# Fitting a minibinder to an Enterococcus PcfJ domain-containing protein

The surface this binder covers is made of two helical stretches and the loop between them. Valines, a leucine and glycines form a nonpolar patch, with glutamates and lysines around it. It belongs to a PcfJ domain-containing protein from Enterococcus, and the sequence here may be just one domain of that target.

Target sequence: MKKLEQEIDEYMFLVPKKLEEIVEEGKNLNHCVGSYVEKHKTGETTIIFMRKKESQDQSLYTIEYKNKHIVQIQGYKNKEVIPEKVREVANKWVKKIS

The starting binder, 83 residues long: NIEDLKAAFDALLELLANRQYDMFEAWKEENADVLEEFGFDVDKTVKEAVEQGKVDPNNVQQIMGYVLPQLLDLIQKKEAELN

Computed backbone of the complex, before any changes:
Amino acid sequence: MKKLEQEIDEYMFLVPKKLEEIVEEGKNLNHCVGSYVEKHKTGETTIIFMRKKESQDQSLYTIEYKNKHIVQIQGYKNKEVIPEKVREVANKWVKKIS
Amino acid sequence: NIEDLKAAFDALLELLANRQYDMFEAWKEENADVLEEFGFDVDKTVKEAVEQGKVDPNNVQQIMGYVLPQLLDLIQKKEAELN
């Protein structure tokens, strides 16, 4: 899973080390975490934290990644508009880990 | 005590991770004393979330996934009080 952790532009992509980190992400971003916990545990999807390089302990975006594709990028409260720059960086991430 | 509250959190997380939704009611009963000690009313929390449209009352996965962040927030606030 270290291959999935990359620094791209001003962002760092992190893999949860424990299921508790997925719950904490949901707390910080005001998400319901039920499906994320299960999907990550089983390997059905991979949950990735996308954060600023200089503040990697601060939740910002959560990525659901499956079958070499980004299924979803969510910010605060699941209704935040994801900036185009963020999607561009996440797409670079997909290409780099492919 | 706070360690028992953390154990309640860990237990609920394990139930969700293993898709043991039918154990949610038993979890509430087993942990009722520590939840009451810390003023965490699970049924009220869920009722308010349903009224706000945040969870489906018939979807225990969503309910457990909503309760876990709330419980974690309480634990972290209580730990901060201890410095």
């Amino acid at each position: 899973m270290k291959k999935l952790e990359q620094e791209i532009d001003e962002y760092m992509f992190l893999v949860p080390k424990k299921l508790e980190e997925i719950v904490e992400e949901g707390k910080n971003l005001n998400h319901c975490v039920g499906s994320y916990v299960e999907k990550h545990k089983t390997g059905e999807t991979t949950i990735i934290f996308m954060r600023k390089k200089e503040s990697q302990d601060q939740s910002l975006y959560t990525i659901e990644y499956k079958n070499k594709h980004i299924v979803q990028i969510q910010g605060y409260k699941n209704k935040e508009v994801i900036p185009e720059k963020v999607r561009e960086v996440a797409n670079k991430w997909v290409k780099k880990i492919s | 005590n706070i360690e028992d509250l953390k154990a309640a959190f860990d237990a609920l997380l394990e139930l969700l991770a293993n898709r043991q939704y039918d154990m949610f009611e038993a979890w509430k009963e087993e942990n009722a004393d520590v939840l009451e000690e810390f003023g965490f009313d699970v049924d009220k929390t869920v009722k308010e979330a349903v009224e706000q449209g945040k969870v489906d009352p018939n979807n225990v996965q969503q309910i457990m996934g909503y309760v876990l962040p709330q419980l974690l927030d309480l634990i972290q606030k209580k730990e901060a009080e201890l410095n």

The binder's first and fourth helices lie across target L19, V23, V33, G34 and V37, while its polar side chains reach target E24, K27, E38 and K41. All structures here are computed, so every effect on binding is a prediction rather than a measurement. Each candidate makes substitutions in the running best, initially the starting binder, and is compared with it.

## 1. G65→T and L68→E

In the binder's fourth helix, G65 shares a backbone hydrogen bond with target V33, and L68 rests on target V23. With threonine and glutamate in their places, predicted affinity falls sharply. The binder cannot be placed reliably, so its new contacts are unknown. Threonine may crowd a close backbone approach, and glutamate would bring a charge to a nonpolar surface.

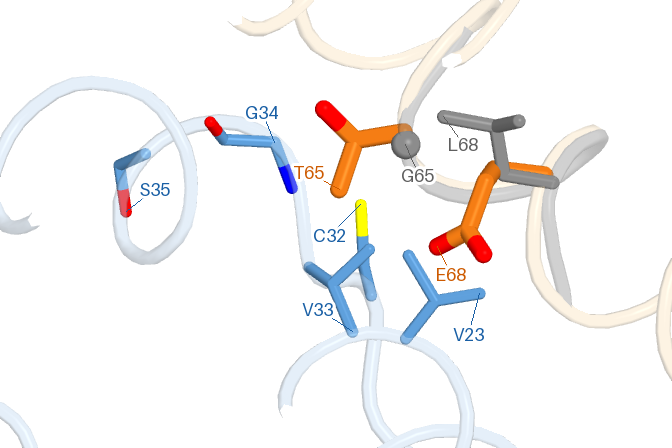
G65→T and L68→E laid onto the earlier pose, with old side chains gray, new ones orange, and target V23, C32, V33, G34 and S35 blue. Here and below, any dashes link polar atoms that lie close in one sampled model; the discussion ignores those that don't recur across predictions.

## 2. F9→Y and Q76→N

Binder F9, in the first helix, lies against target E20 and V23, while Q76, in the fourth, hydrogen-bonds to target E24 and K27. The pair is predicted to be very harmful, and no dependable complex emerges. Tyrosine's hydroxyl might lack a partner, or the shorter asparagine might fall short of glutamine's partners.

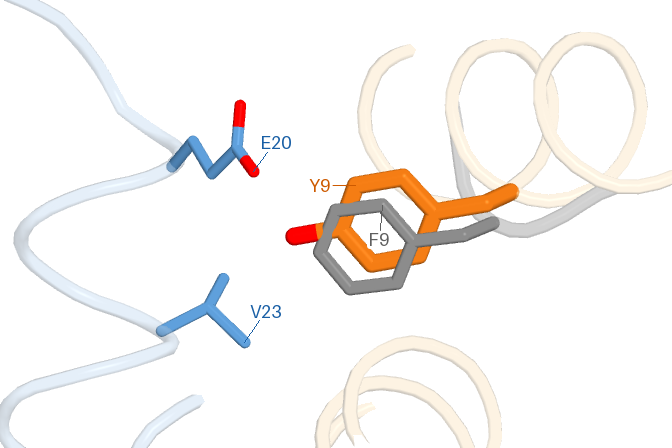
F9→Y beside target E20 and V23.

## 3. G65→V and Q76→W

Valine replaces the binder glycine bonded to target V33, and tryptophan replaces the glutamine bonded to target E24 and K27. Predicted affinity drops steeply. V65 touches target G34, and W76 lies against E24 and K27 without the hydrogen bonds. Binder D73 gains a salt bridge to K27, but binder L16 and Q61 both lose G34, suggesting that valine props the surfaces apart.

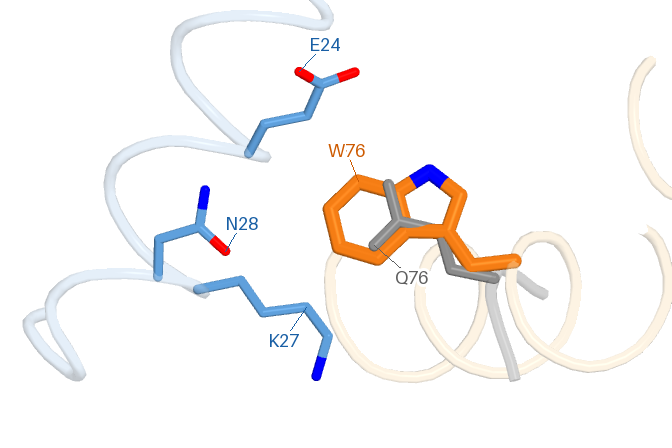
Q76→W with target E24, K27 and N28.

## 4. L13→I and L72→T

Binder L13 reaches from the first helix to target L19, V23 and V37, and L72 reaches from the fourth to target V23 and E24. The result is a large fall in predicted affinity, with no trustworthy binding geometry. Both replacements branch next to the backbone, which suits helices less well, and threonine probably covers less of the nonpolar patch.

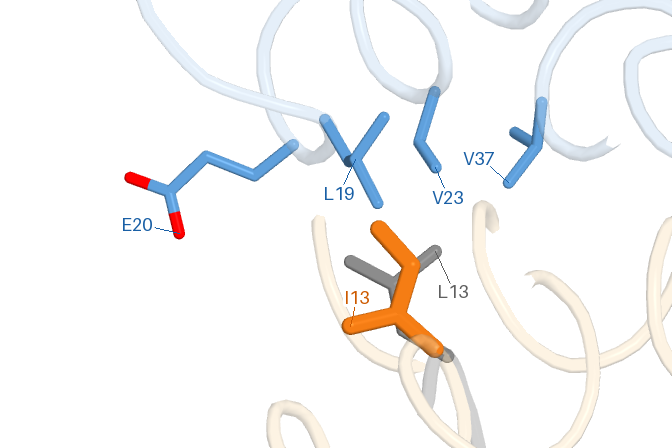
L13→I among target L19, E20, V23 and V37.

## 5. Y21→F and D73→E

Y21, in the binder's second helix, leans on target E38 and hydrogen-bonds to it. Binder D73, in the fourth, touches target K27. These substitutions are predicted to be harmful. F21 only grazes E38, and binder L16 and Q61 also lose their packing against it, while E73 still meets K27. The missing tyrosine hydroxyl is the likelier cause, though it is not tested alone.

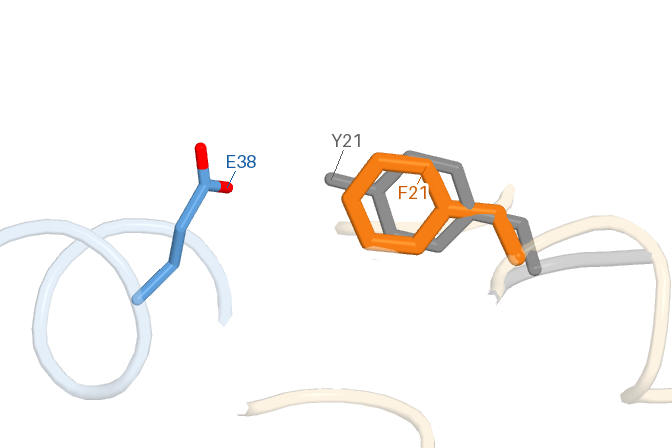
Y21→F next to target E38.

## 6. G65→Y and L72→H

Rings replace binder G65, at the backbone of target V33, and binder L72, over target V23 and E24. Predicted affinity falls a long way, and the binder's position becomes uncertain. As with threonine and valine, there may be no room for tyrosine at position 65. Histidine is also a more polar cover for V23 than leucine.

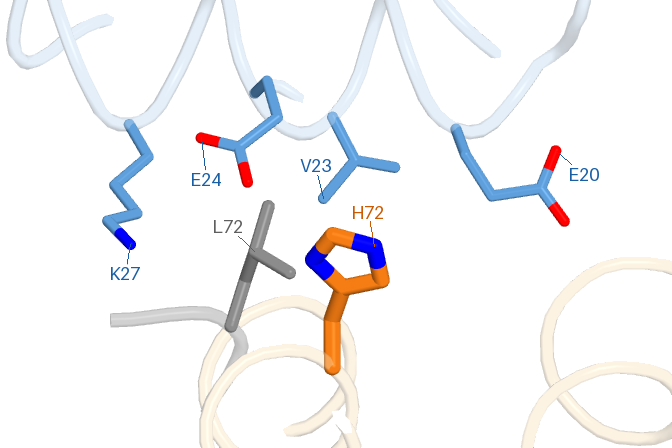
L72→H with target E20, V23, E24 and K27.

## 7. Q61→S and P69→I

Both sites are in the binder's fourth helix. Q61 lies along target G34, S35 and E38, hydrogen-bonding to the last, and P69 touches target V23, K27 and V33. Predicted affinity rises, and this candidate becomes the running best.

S61 keeps the bond to E38 and adds one to the backbone of S35. I69 settles against target G26, K27 and V33, while the backbone bond from binder G65 to V33 disappears. Serine may fit the close approach better, and isoleucine offers more nonpolar surface while removing a proline from a helix. Either could account for the gain.

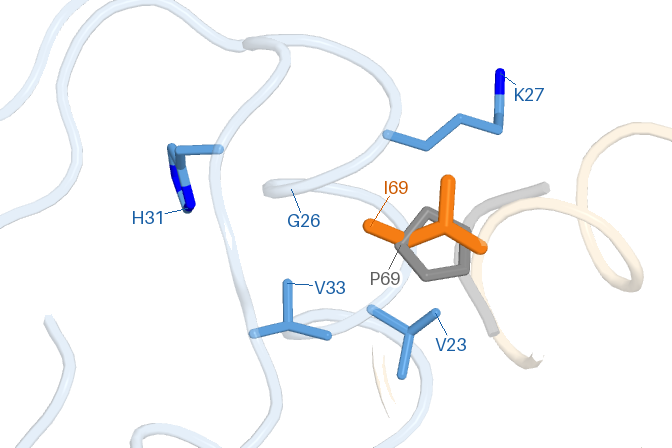
P69→I with target V23, G26, K27, H31 and V33.

## 8. L16→M and Q76→Y

L16, in the binder's first helix, covers target G34, V37 and E38, and binder Q76 bridges target E24 and K27. Against the new running best, the pair is predicted to be strongly harmful. M16 trades E38 for target V33, and Y76 bonds only to E24. Binder N18 also loses its hydrogen bond to target K41, hinting at a wider disturbance of the fit.

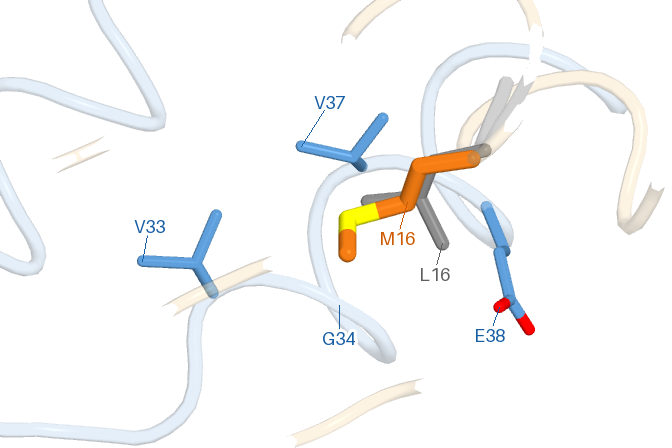
L16→M beside target V33, G34, V37 and E38.

## 9. N18→D and D73→A

At the end of the first helix, binder N18 hydrogen-bonds to target K41. In the running best, binder D73 forms a salt bridge with target K27. Replacing both lowers predicted affinity greatly. The binder shifts, leaving D18 brushing target M1 and A73 without a lasting partner, and binder S61 loses its bond to target E38. The two lysine contacts may help hold the binder in register.

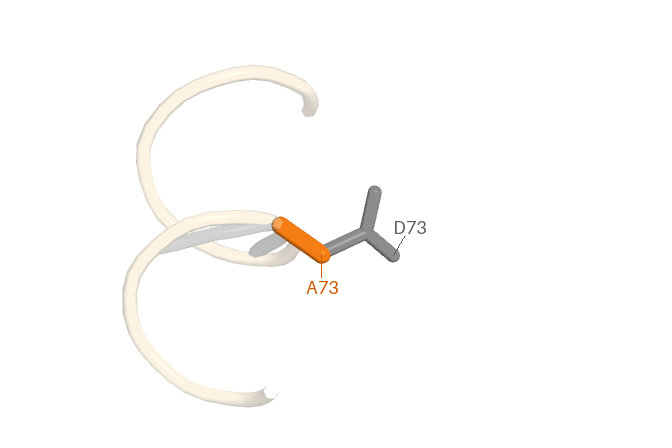
D73→A, with the old binder laid onto the new pose and no target residue close enough to draw.

## 10. D10→L and V60→M

D10, in the binder's first helix, puts a negative charge near target E20. Binder V60, in the fourth, has no consistent contact with the target. The substitutions are predicted to be helpful, and both join S61 and I69 in the running best. L10 rests against E20, while M60 remains off the interface. Exchanging charge repulsion for packing is the simplest explanation, although an indirect contribution from methionine cannot be excluded.

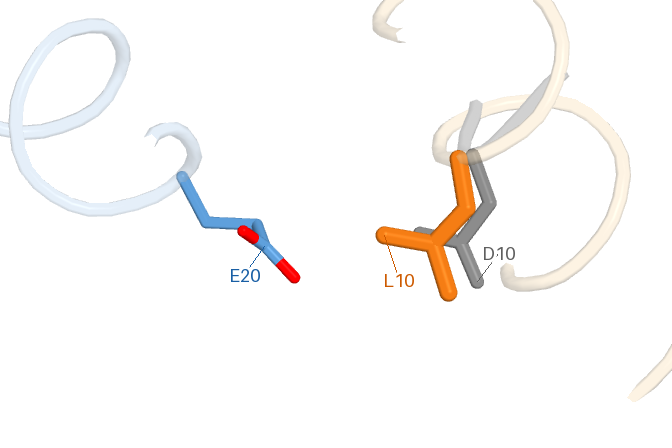
D10→L beside target E20.

## 11. A17→D and R19→N

Binder A17, in the first helix, touches target K41. In the following loop, R19 forms salt bridges with target E38 and E44. Predicted affinity falls heavily. D17 contacts target L19 and K41, with a backbone hydrogen bond to the lysine, but N19 scarcely reaches E38. The new contacts apparently cannot make up for the lost salt bridges and reduced packing around E38.

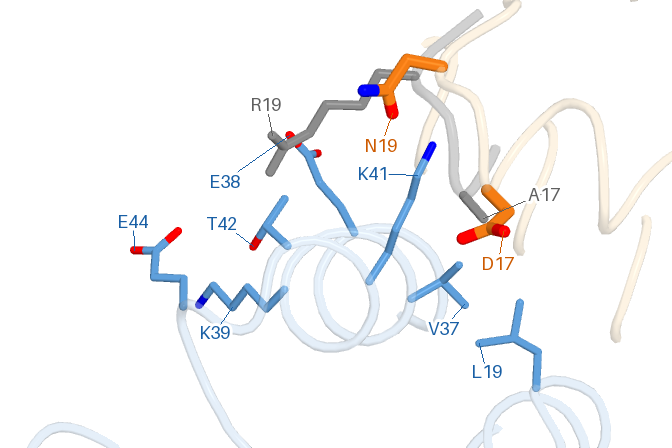
A17→D and R19→N with target residues including L19, E38, K41 and E44.

## 12. R19→G and S61→R

This candidate removes the binder arginine paired with target E38 and E44, and puts one in place of S61, which bonds to target S35 and E38. A large loss of predicted affinity follows. R61 touches target G34 and forms its own salt bridge to E38, which G19 hardly contacts. An arginine here seems a poor stand-in, since it replaces neither the E44 bridge nor the S35 bond.

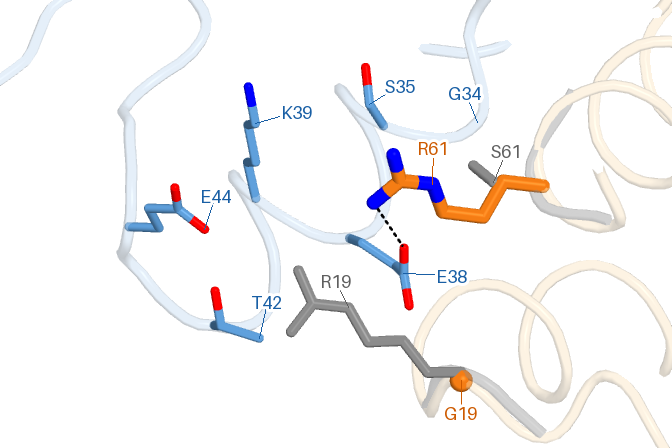
S61→R and R19→G with target residues including G34, S35, E38 and E44.

## 13. N18→W and I69→N

Binder N18 supplies a hydrogen bond to target K41, and binder I69 covers target G26, K27 and V33. Together the substitutions are predicted to be severely harmful. No convincing arrangement is available to explain why, but asparagine would make a nonpolar contact polar, and tryptophan lacks the oxygen that can accept a bond from lysine.

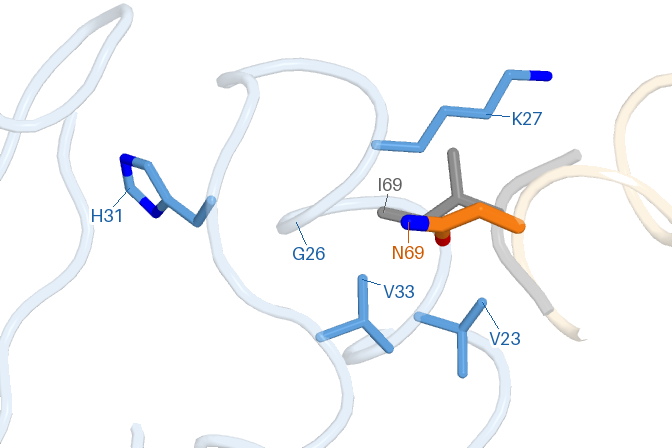
I69→N with target V23, G26, K27, H31 and V33.

## 14. R19→G and I69→M

Glycine replaces binder R19, the partner of target E38 and E44, and methionine replaces binder I69, over target G26, K27 and V33. Predicted affinity ends up far below that of the running best. M69 keeps the same neighbors, whereas G19 loses the salt bridges and only skims E38. That points toward the missing arginine, although methionine's flexibility may also cost something.

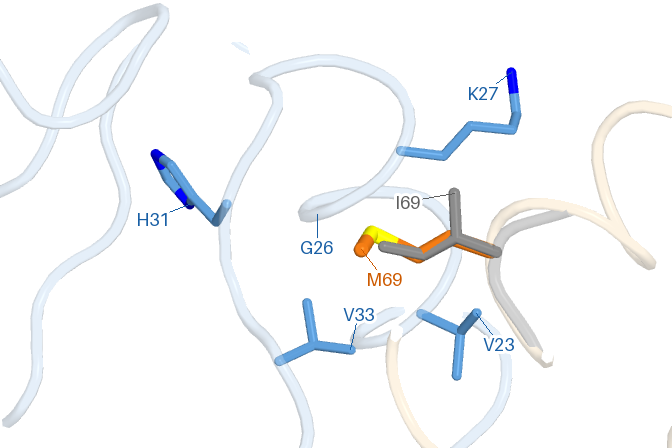
I69→M among target V23, G26, K27, H31 and V33.

## 15. R19→N and Q62→M

Binder R19, bridging target E38 and E44, now changes alongside Q62, a fourth-helix residue with no stable target contact in the running best. Predicted affinity falls. N19 hydrogen-bonds to E38, and M62 lightly brushes target C32. A neutral hydrogen bond probably recovers only part of what a positive charge provides between two glutamates.

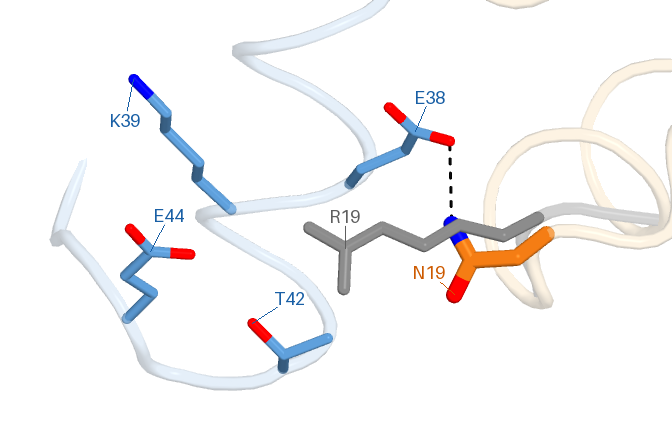
R19→N near target E38, K39, T42 and E44.

## 16. R19→E and L72→M

Here the charge reverses at binder R19, opposite target E38 and E44, and methionine replaces binder L72, which spans target V23, E24 and K27. The combination is predicted to be highly harmful. E19 makes no sustained contact, plausibly because the glutamates repel it. M72 moves to target E20, and binder L10, I69 and D73 lose their packing against target E20, G26 and K27, respectively.

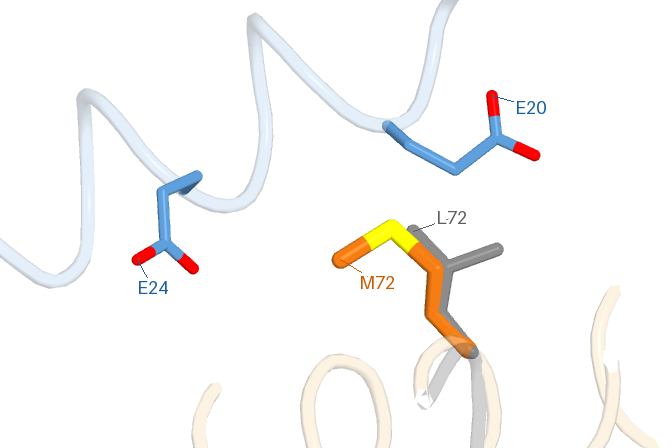
L72→M with target E20 and E24, the old binder laid onto the new pose.

## 17. A17→R and G65→N

Binder A17 sits against target K41, and binder G65 by now only grazes target V33 and G34. With both enlarged, predicted affinity plunges and the complex has no well-defined arrangement. Arginine may repel the lysine, and asparagine may obstruct the close approach that glycine allows.

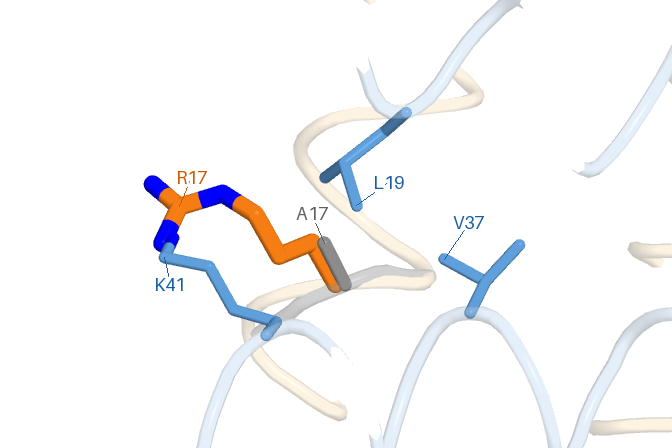
A17→R laid onto the earlier pose, with target L19, V37 and K41.

## 18. S61→E and I69→M

Binder S61 hydrogen-bonds to target S35 and E38, while binder I69 lies over target G26, K27 and V33. Predicted affinity falls sharply. M69 retains those neighbors. E61 touches target G34 and S35, but loses serine's hydrogen bonds and sets a negative charge beside E38. That is the likelier problem, though methionine is never tested alone.

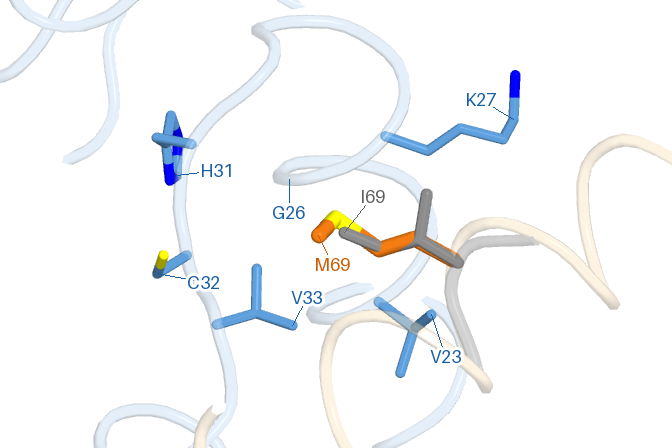
I69→M with target V23, G26, K27, H31, C32 and V33.

## What this target wants from a binder

The best design is candidate 10, which carries D10→L, V60→M, Q61→S and P69→I. Its predicted affinity is far above that of the starting binder, and its interface is modeled with confidence.

Final sequence: NIEDLKAAFLALLELLANRQYDMFEAWKEENADVLEEFGFDVDKTVKEAVEQGKVDPNNMSQIMGYVLIQLLDLIQKKEAELN

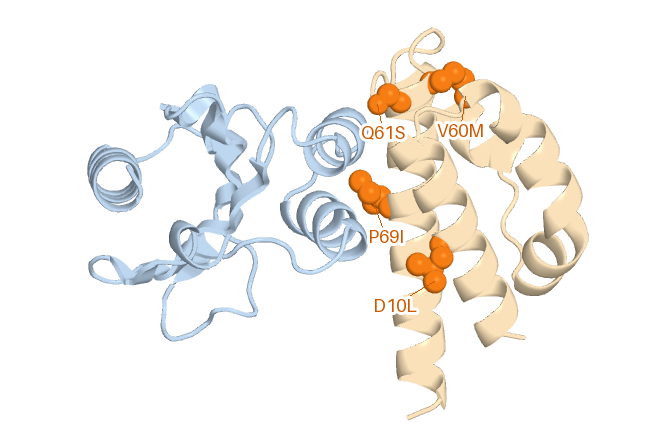
The final complex, with the target pale blue, the binder pale orange and the side chains changed from the start as orange spheres.

Because substitutions come in pairs, preferences at single positions are inferences. Over the target's nonpolar patch, the predictions favor hydrophobic side chains: binder F9, L13 and L16 in the first helix, and L68, I69 and L72 in the fourth. Shape seems to matter too, since candidates with swaps as mild as L13→I or L16→M fare poorly.

Near target V33 to S35, the predictions favor small residues. Binder position 61 suits a hydrogen-bonding serine, and position 65 suits glycine, as every candidate with something larger there loses much predicted affinity.

Around the edge, they favor partners for the target's charges. Binder R19 pairs with target E38 and E44, and the hydroxyls of binder Y21 and S61 also meet E38. Binder A17 and N18 attend to target K41, binder D73 to target K27, and binder Q76 to target E24 and K27.

The predictions argue against polar groups on the nonpolar patch, bulk at binder position 65 and removal of the arginine at 19. They also disfavor acidic side chains at binder positions 10, 19 and 61, each of which faces a target glutamate. At position 10, they favor a leucine that can rest against that glutamate.